# A nanobody against SH3 domain-binding glutamic acid-rich-like protein

The target is SH3 domain-binding glutamic acid-rich-like protein.

Target sequence: MSEIRVYYSSVSGCLKTKKQQQHILMVLDGRKIVHTDVDVTQDPENKDKMRRIACNDAALPPQICNGDQYCGDYEGFLNAVEEEKLTEFLKL

Starting nanobody, numbered sequentially rather than by an antibody scheme: QLQLVESGGGLVQAGGSLRLSCTASGSADIMGWFRQGPGKEREFVAYIWVDDGEPYYADSVKGRFTISRDNAKNTLYLQMNSLKSEDTAVYYCAALNFFGSRRPVWGKGTRVTVSS

Every structure and outcome described here comes from a computed prediction, not a measurement.

## 1. Trp49Tyr

The binder swap Trp49Tyr scores about level with the starting design, which remains the parent sequence. Tryptophan lies against target Lys19 and hydrogen-bonds to Gln22; tyrosine touches both and hydrogen-bonds to the Lys19 backbone. Either aromatic side chain seems able to cover this stretch of helix.

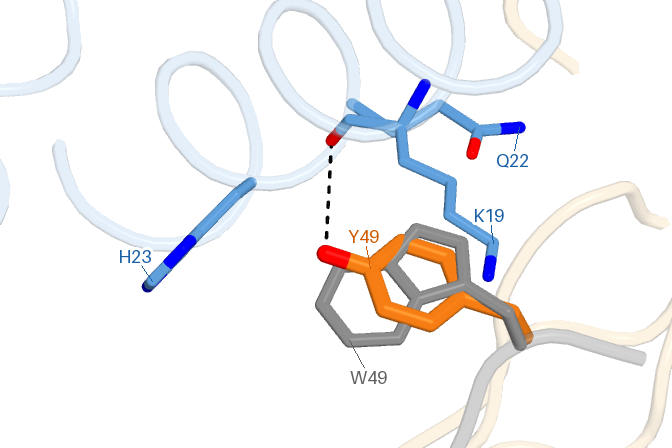
Trp49Tyr, with the old side chain gray, the new one orange, and target Lys19, Gln22 and His23 blue. Throughout, dashed lines are the polar contacts of just the one model drawn; the text counts only contacts that most of the models share.

## 2. Asp29Arg

With Asp29Arg, the modelled interaction gets weaker. The aspartate forms a salt bridge with target Lys18, whereas the mutant cannot be placed reliably. Arginine would put a positive charge beside that lysine, a plausible cost.

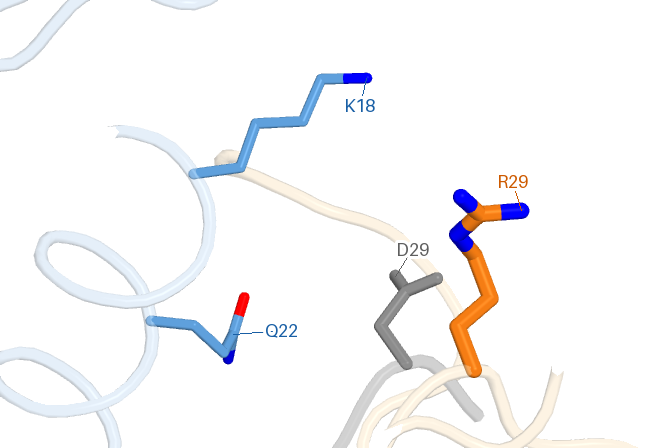
Asp29Arg beside target Lys18 and Gln22.

## 3. Asp29Tyr

Asp29Tyr also comes out behind in the prediction. Tyrosine cannot reproduce the salt bridge to target Lys18, and the binder's placement is again uncertain. Since a neutral replacement also loses, the missing carboxylate or the added bulk may matter apart from any repulsion.

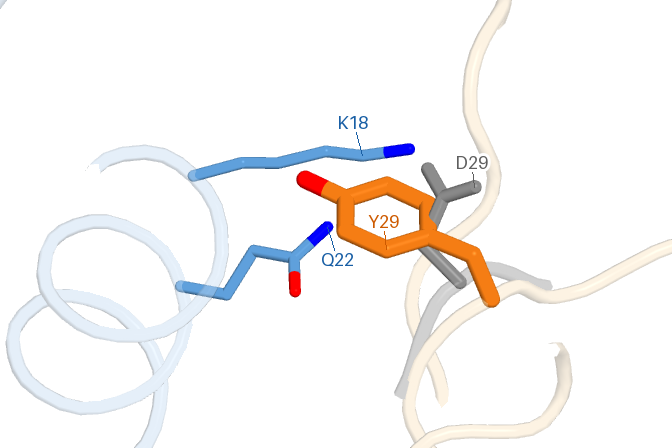
Asp29Tyr, overlaid on the parent's pose, with target Lys18 and Gln22.

## 4. Ile30Gly

Ile30Gly scores above the parent sequence and replaces it. Isoleucine rests against target Gln22 and Met26, which glycine only grazes. Elsewhere, binder Asp59 gains a backbone hydrogen bond with target Glu82 and binder Ser60 bonds to target Glu84, while binder Tyr56 loses its bond to Glu82. Removing the branched side chain may let the nanobody settle differently against the helix.

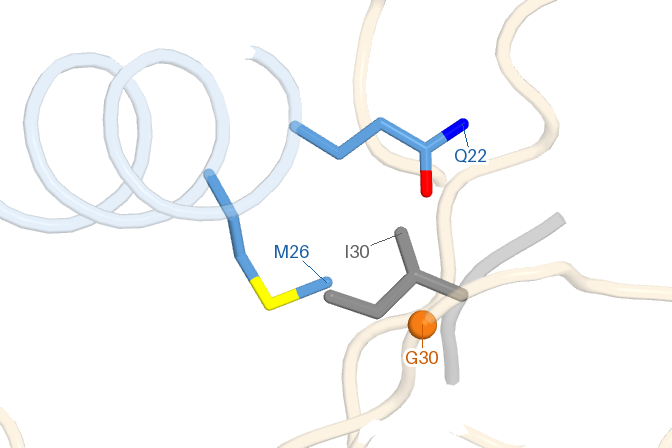
Ile30Gly facing target Gln22 and Met26.

## 5. Phe98Tyr

Phe98Tyr weakens the modelled interaction. Phenylalanine contacts target Lys18 and Gln22; tyrosine keeps Gln22 and hydrogen-bonds to target Gln21, but leaves Lys18. The backbone bond between binder Asp59 and target Glu82 also disappears. The hydroxyl's new bond apparently does not repay the rearrangement that comes with it.

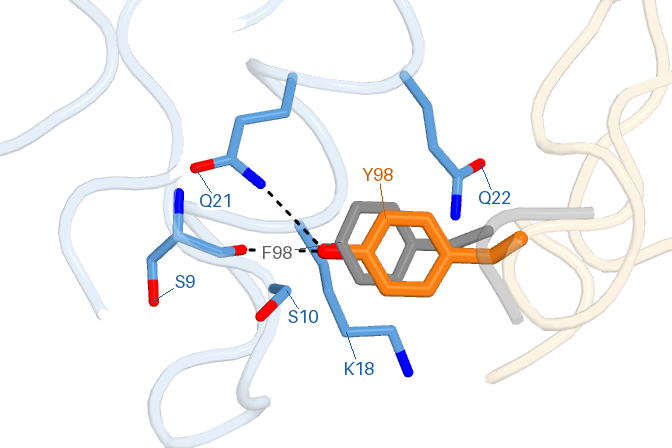
Phe98Tyr among target Lys18, Gln21 and Gln22.

## 6. Tyr47Ser + Trp49Asp + Asp52Tyr + Ala94Met

The mutant Tyr47Ser + Trp49Asp + Asp52Tyr + Ala94Met scores far below the parent sequence. In the parent, binder Tyr47 covers target His23 and Met26, binder Trp49 covers Lys19 and Gln22, binder Asp52 pairs with Lys19, and binder Ala94 touches Met26. The mutant has no dependable placement. Stripping away aromatic surface and a salt bridge probably hurts, but no single swap can be blamed.

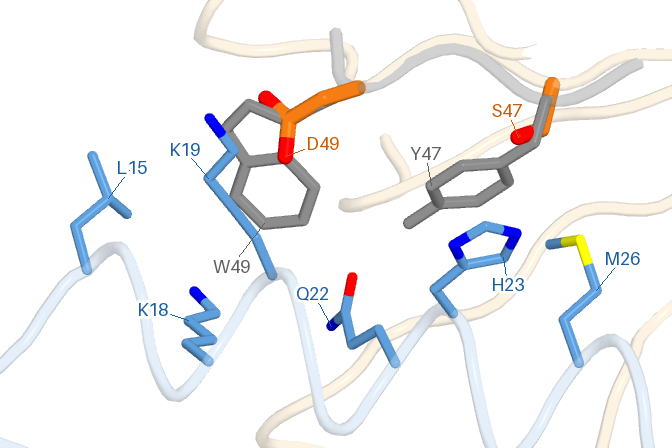
Trp49Asp and Tyr47Ser, overlaid on the parent's pose, with target Lys19, Gln22, His23 and Met26.

## 7. Ala94His + Leu96His

Ala94His + Leu96His falls far behind in the prediction. The alanine touches target Met26 and the leucine touches Gln22; with the histidines, no trustworthy arrangement emerges. Polar rings may fit poorly where aliphatic side chains meet the helix, though the two swaps are not tested separately.

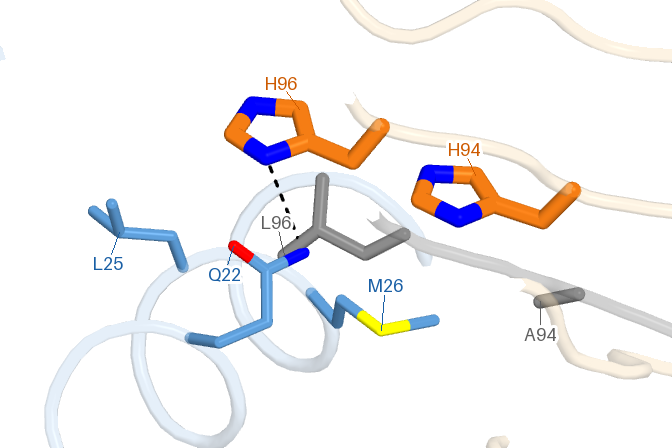
Leu96His and Ala94His near target Gln22, Leu25 and Met26.

## 8. Arg102Thr

Arg102Thr leaves the modelled interaction essentially unchanged, and the parent sequence stays. Arginine hydrogen-bonds to target Tyr8 and forms a salt bridge with Asp37. Threonine lies against target Tyr8, Leu25 and Asp37 and hydrogen-bonds to the last. Close packing and a neutral bond appear to compensate for the lost charge pair.

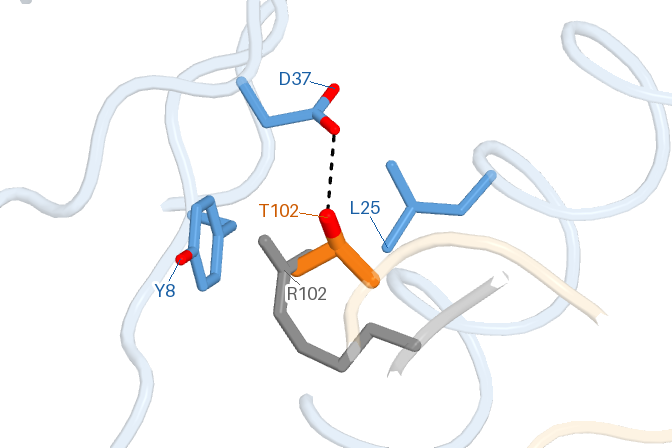
Arg102Thr with target Tyr8, Leu25 and Asp37.

## 9. Gly30Leu + Trp49Phe + Glu54Thr + Phe99Ser

Together, Gly30Leu + Trp49Phe + Glu54Thr + Phe99Ser score below the parent sequence. Leucine restores fuller contact with target Gln22 and Met26, but binder Phe49 retains only Lys19 of the tryptophan's partners, and binder Ser99 gives up the contact with target Lys18. Position 54 has no steady partner before or after. Reduced aromatic coverage is one possible cause, although the individual effects remain unresolved.

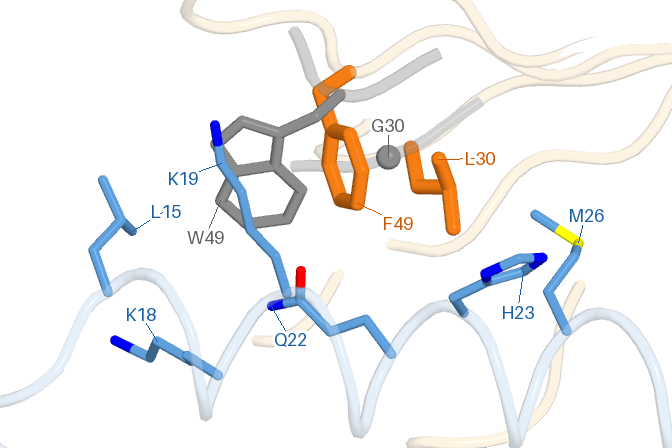
Trp49Phe and Gly30Leu along target Lys18, Lys19, Gln22 and Met26.

## 10. Asp29Tyr + Asp52Thr + Phe98His + Pro104Arg

The modelled interaction gets much weaker with Asp29Tyr + Asp52Thr + Phe98His + Pro104Arg. In the parent, binder Asp29 hydrogen-bonds to target Gln22, binder Asp52 pairs with Lys19, binder Phe98 meets Lys18 and Gln22, and binder Pro104 rests on target Met26 and Asp29. The mutant's contacts are too uncertain to read. Asp29Tyr has already lost ground alone and may contribute again.

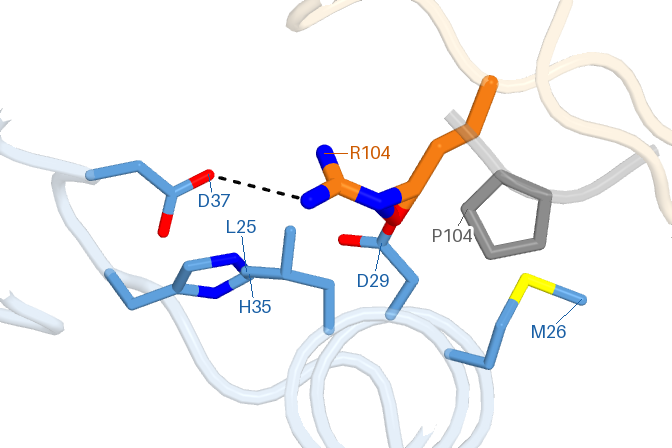
Pro104Arg near target Leu25, Met26 and Asp29.

## 11. Gly30Lys

Gly30Lys comes out far behind in the prediction. Glycine makes only glancing contact with target Gln22 and Met26, and the lysine mutant finds no convincing position. A long, charged side chain is probably hard to accommodate between a methionine and the helix's own lysines.

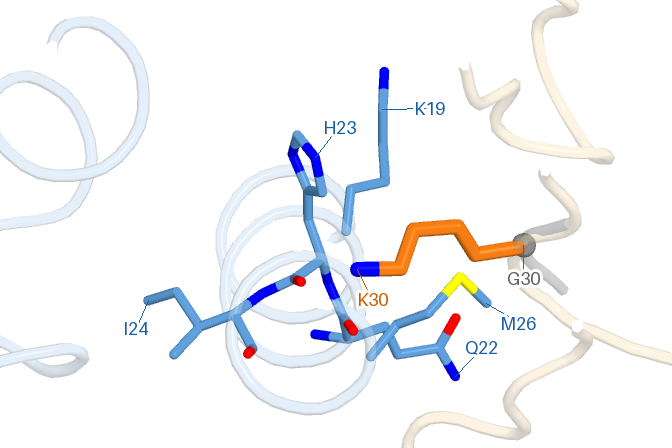
Gly30Lys, overlaid on the parent's pose, with target Lys19, Gln22, His23 and Met26.

## 12. Gly30Leu + Trp49Tyr + Phe98Met + Arg102Thr

With Gly30Leu + Trp49Tyr + Phe98Met + Arg102Thr, the modelled interaction gets stronger, and all four swaps enter the parent sequence. Leucine lies against target Gln22 and Met26, and tyrosine hydrogen-bonds to the Lys19 backbone. Methionine keeps target Gln22 but trades Lys18 for Tyr8 and Leu25, both of which the threonine also touches while bonding to Asp37. Binder Asp51 gains a salt bridge with target Lys18.

Trp49Tyr and Arg102Thr are each neutral alone in earlier backgrounds. Flexible methionine may suit the hydrophobic patch at target Tyr8 and Leu25, but the gain can be assigned only to the combination.

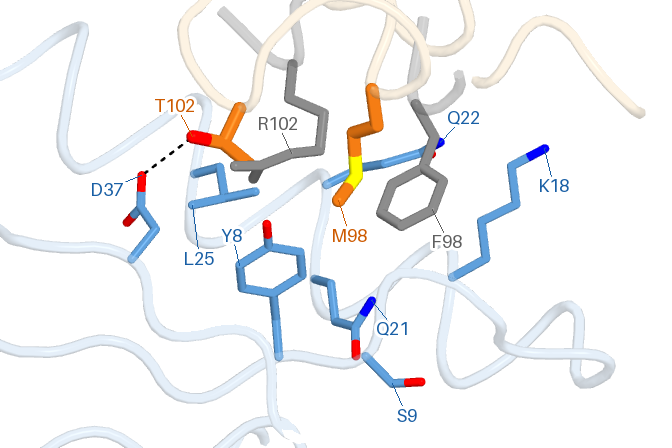
Phe98Met and Arg102Thr beside target Tyr8, Gln22, Leu25 and Asp37.

## 13. Asp29Tyr + Glu54Ala

Asp29Tyr + Glu54Ala scores far below the new parent sequence. There, the aspartate forms a salt bridge with target Lys18 and the glutamate with Lys19. The mutant lacks both acids and cannot be positioned with confidence. This suggests that the lysine-rich surface favors acidic partners, although tyrosine's bulk could also interfere.

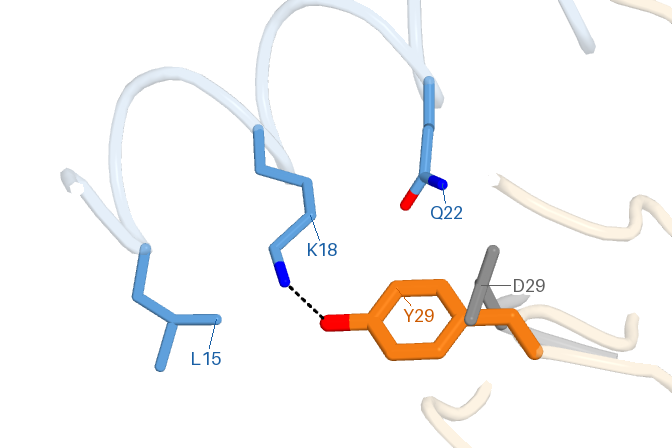
Asp29Tyr near target Leu15, Lys18 and Gln22.

## 14. Gly53Asp

Gly53Asp makes no appreciable difference to the prediction and is not retained. Neither residue has a steady contact with the target, though nearby binder Asp51 gains one with target Leu15. An extra acid without a partner seems to offer little.

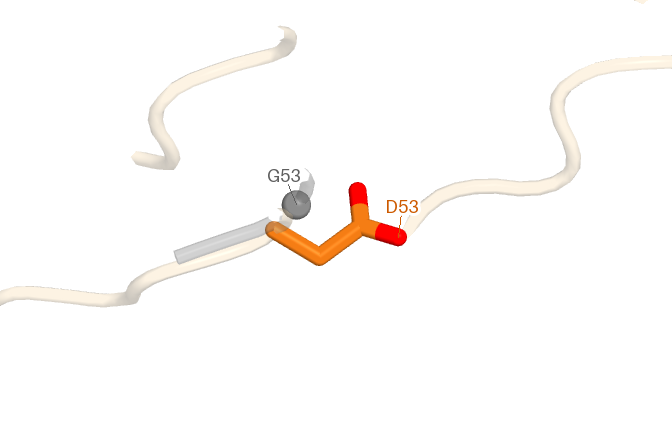
Gly53Asp, with no target residue close enough to draw.

## 15. Tyr49Glu + Asp52Phe

Tyr49Glu + Asp52Phe makes the modelled interaction much weaker. Glutamate still touches target Lys19 but loses tyrosine's hydrogen bond to its backbone. Phenylalanine exchanges the Lys19 salt bridge for contact with target Leu15, and binder Tyr47 loses target Met26 and Val27. The pair still supplies a ring and an acid, so where each sits appears to matter.

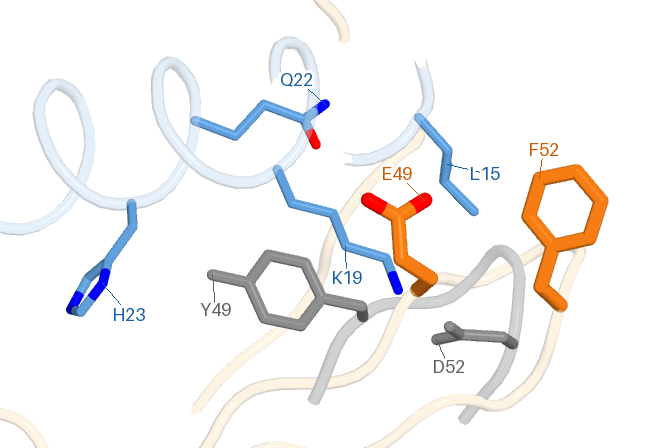
Tyr49Glu and Asp52Phe with target Leu15, Lys19, Gln22 and His23.

## 16. Ala28Val

Ala28Val scores about the same as the parent sequence, which is kept. Neither side chain engages the target steadily. Changes elsewhere may offset one another: binder Tyr47, for example, gains a hydrogen bond to target His23 while losing contact with Met26 and Val27.

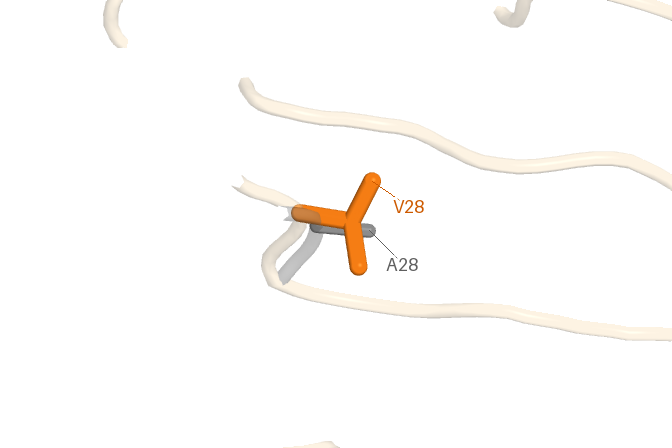
Ala28Val, with no target residue near enough to show.

## 17. Gly100Ser

Gly100Ser comes out ahead in the prediction and is carried forward. Neither glycine nor serine has a lasting target contact, and binder Asp29 loses its salt bridge with target Lys18. The contacts do not explain this gain.

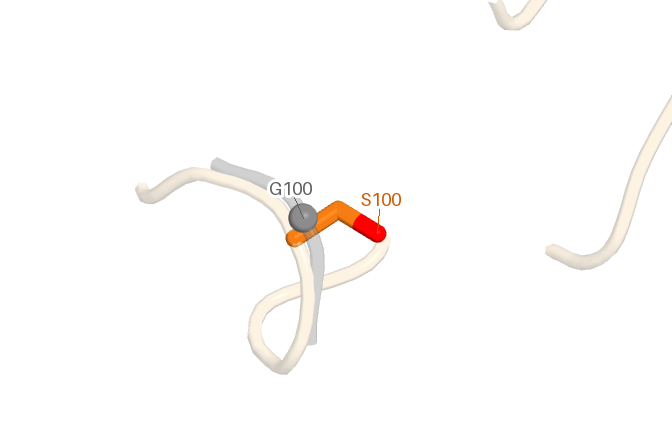
Gly100Ser, with no target residue within drawing range.

## 18. Gly53Asp

On the parent sequence that now carries Ser100, Gly53Asp again scores about level and is set aside. Position 53 still has no steady partner on the target, with or without the carboxylate.

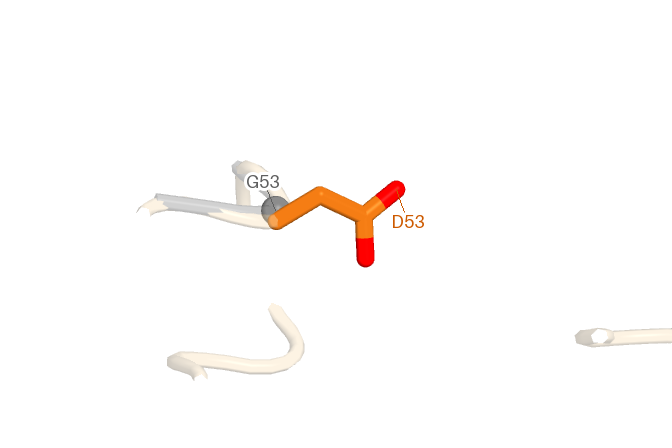
Gly53Asp, with no target residue close enough to appear.

## 19. Leu30Gly + Gly53Asp

Leu30Gly + Gly53Asp strengthens the modelled interaction, and both swaps are kept. Leucine's contacts with target Gln22 and Met26 give way to a hydrogen bond from the glycine backbone to Gln22. Binder Asp29 also gains a bond to that glutamine, while binder Asp53 has no steady contact.

Because Gly53Asp alone is neutral on this same parent, Leu30Gly is the likely source of the gain, though the two could cooperate. Removing the side chain may let the backbone approach the helix.

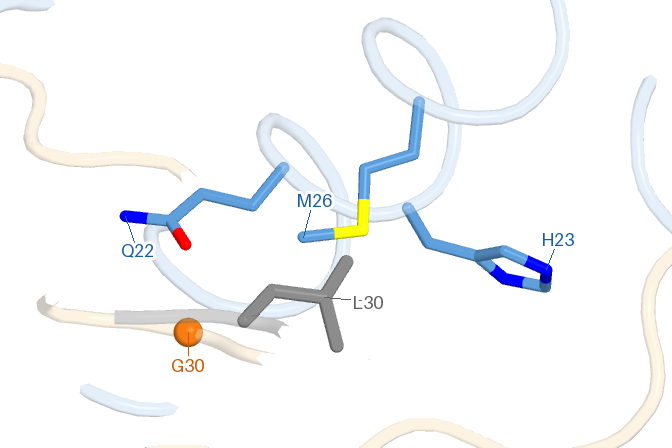
Leu30Gly facing target Gln22, His23 and Met26.

## The resulting design

The best design overall carries Ile30Gly + Trp49Tyr + Gly53Asp + Phe98Met + Gly100Ser + Arg102Thr. It comes out far ahead of the starting nanobody in the prediction, with a confidently modelled interface.

Final sequence: QLQLVESGGGLVQAGGSLRLSCTASGSADGMGWFRQGPGKEREFVAYIYVDDDEPYYADSVKGRFTISRDNAKNTLYLQMNSLKSEDTAVYYCAALNMFSSTRPVWGKGTRVTVSS

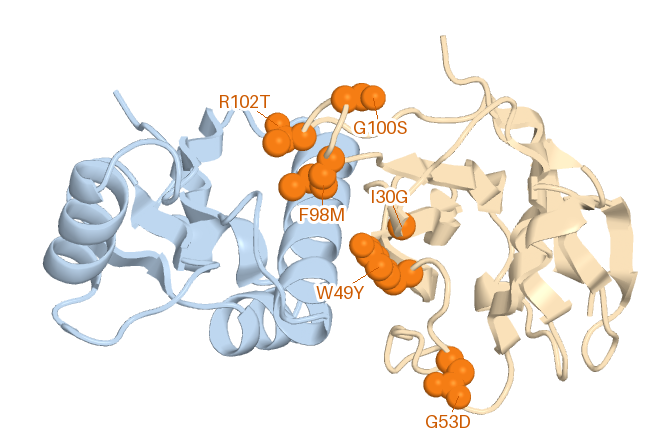
The whole final complex, with the target pale blue, the binder pale orange, and side chains that differ from the start as orange spheres.

## What the target wants from a binder

The predictions favor a binder that follows the target helix from Leu15 to Arg31, centred on Lys19, Gln22 and Met26. Near Lys19 they favor aromatic side chains with an acid alongside: binder Tyr47, Tyr49 and Tyr56 cover the helix, and Asp52 supplies the salt bridge. Position 49 accepts tryptophan or tyrosine.

Beside target Gln22, the preferred binder pair is Asp29 and Gly30, both of which hydrogen-bond to it in the final model. Isoleucine and leucine can be accommodated at binder position 30, but designs that replace them with glycine score higher.

Around target Leu25 and Met26, the favored surface is nonpolar, provided by binder Phe34, Leu96, Met98 and Pro104. Binder position 102 reaches target Tyr8 and Asp37 about equally well as threonine or arginine. At the edge, binder Arg103 pairs with target Asp37, and binder Trp106 hydrogen-bonds to target Asp29.

In the binder, the predictions argue against arginine or tyrosine at 29, lysine at 30 and tyrosine at 98. On the less specific evidence of combined swaps, they also disfavor histidines at 94 and 96, removing the rings at 47 and 49, and giving up the acids that face target Lys19.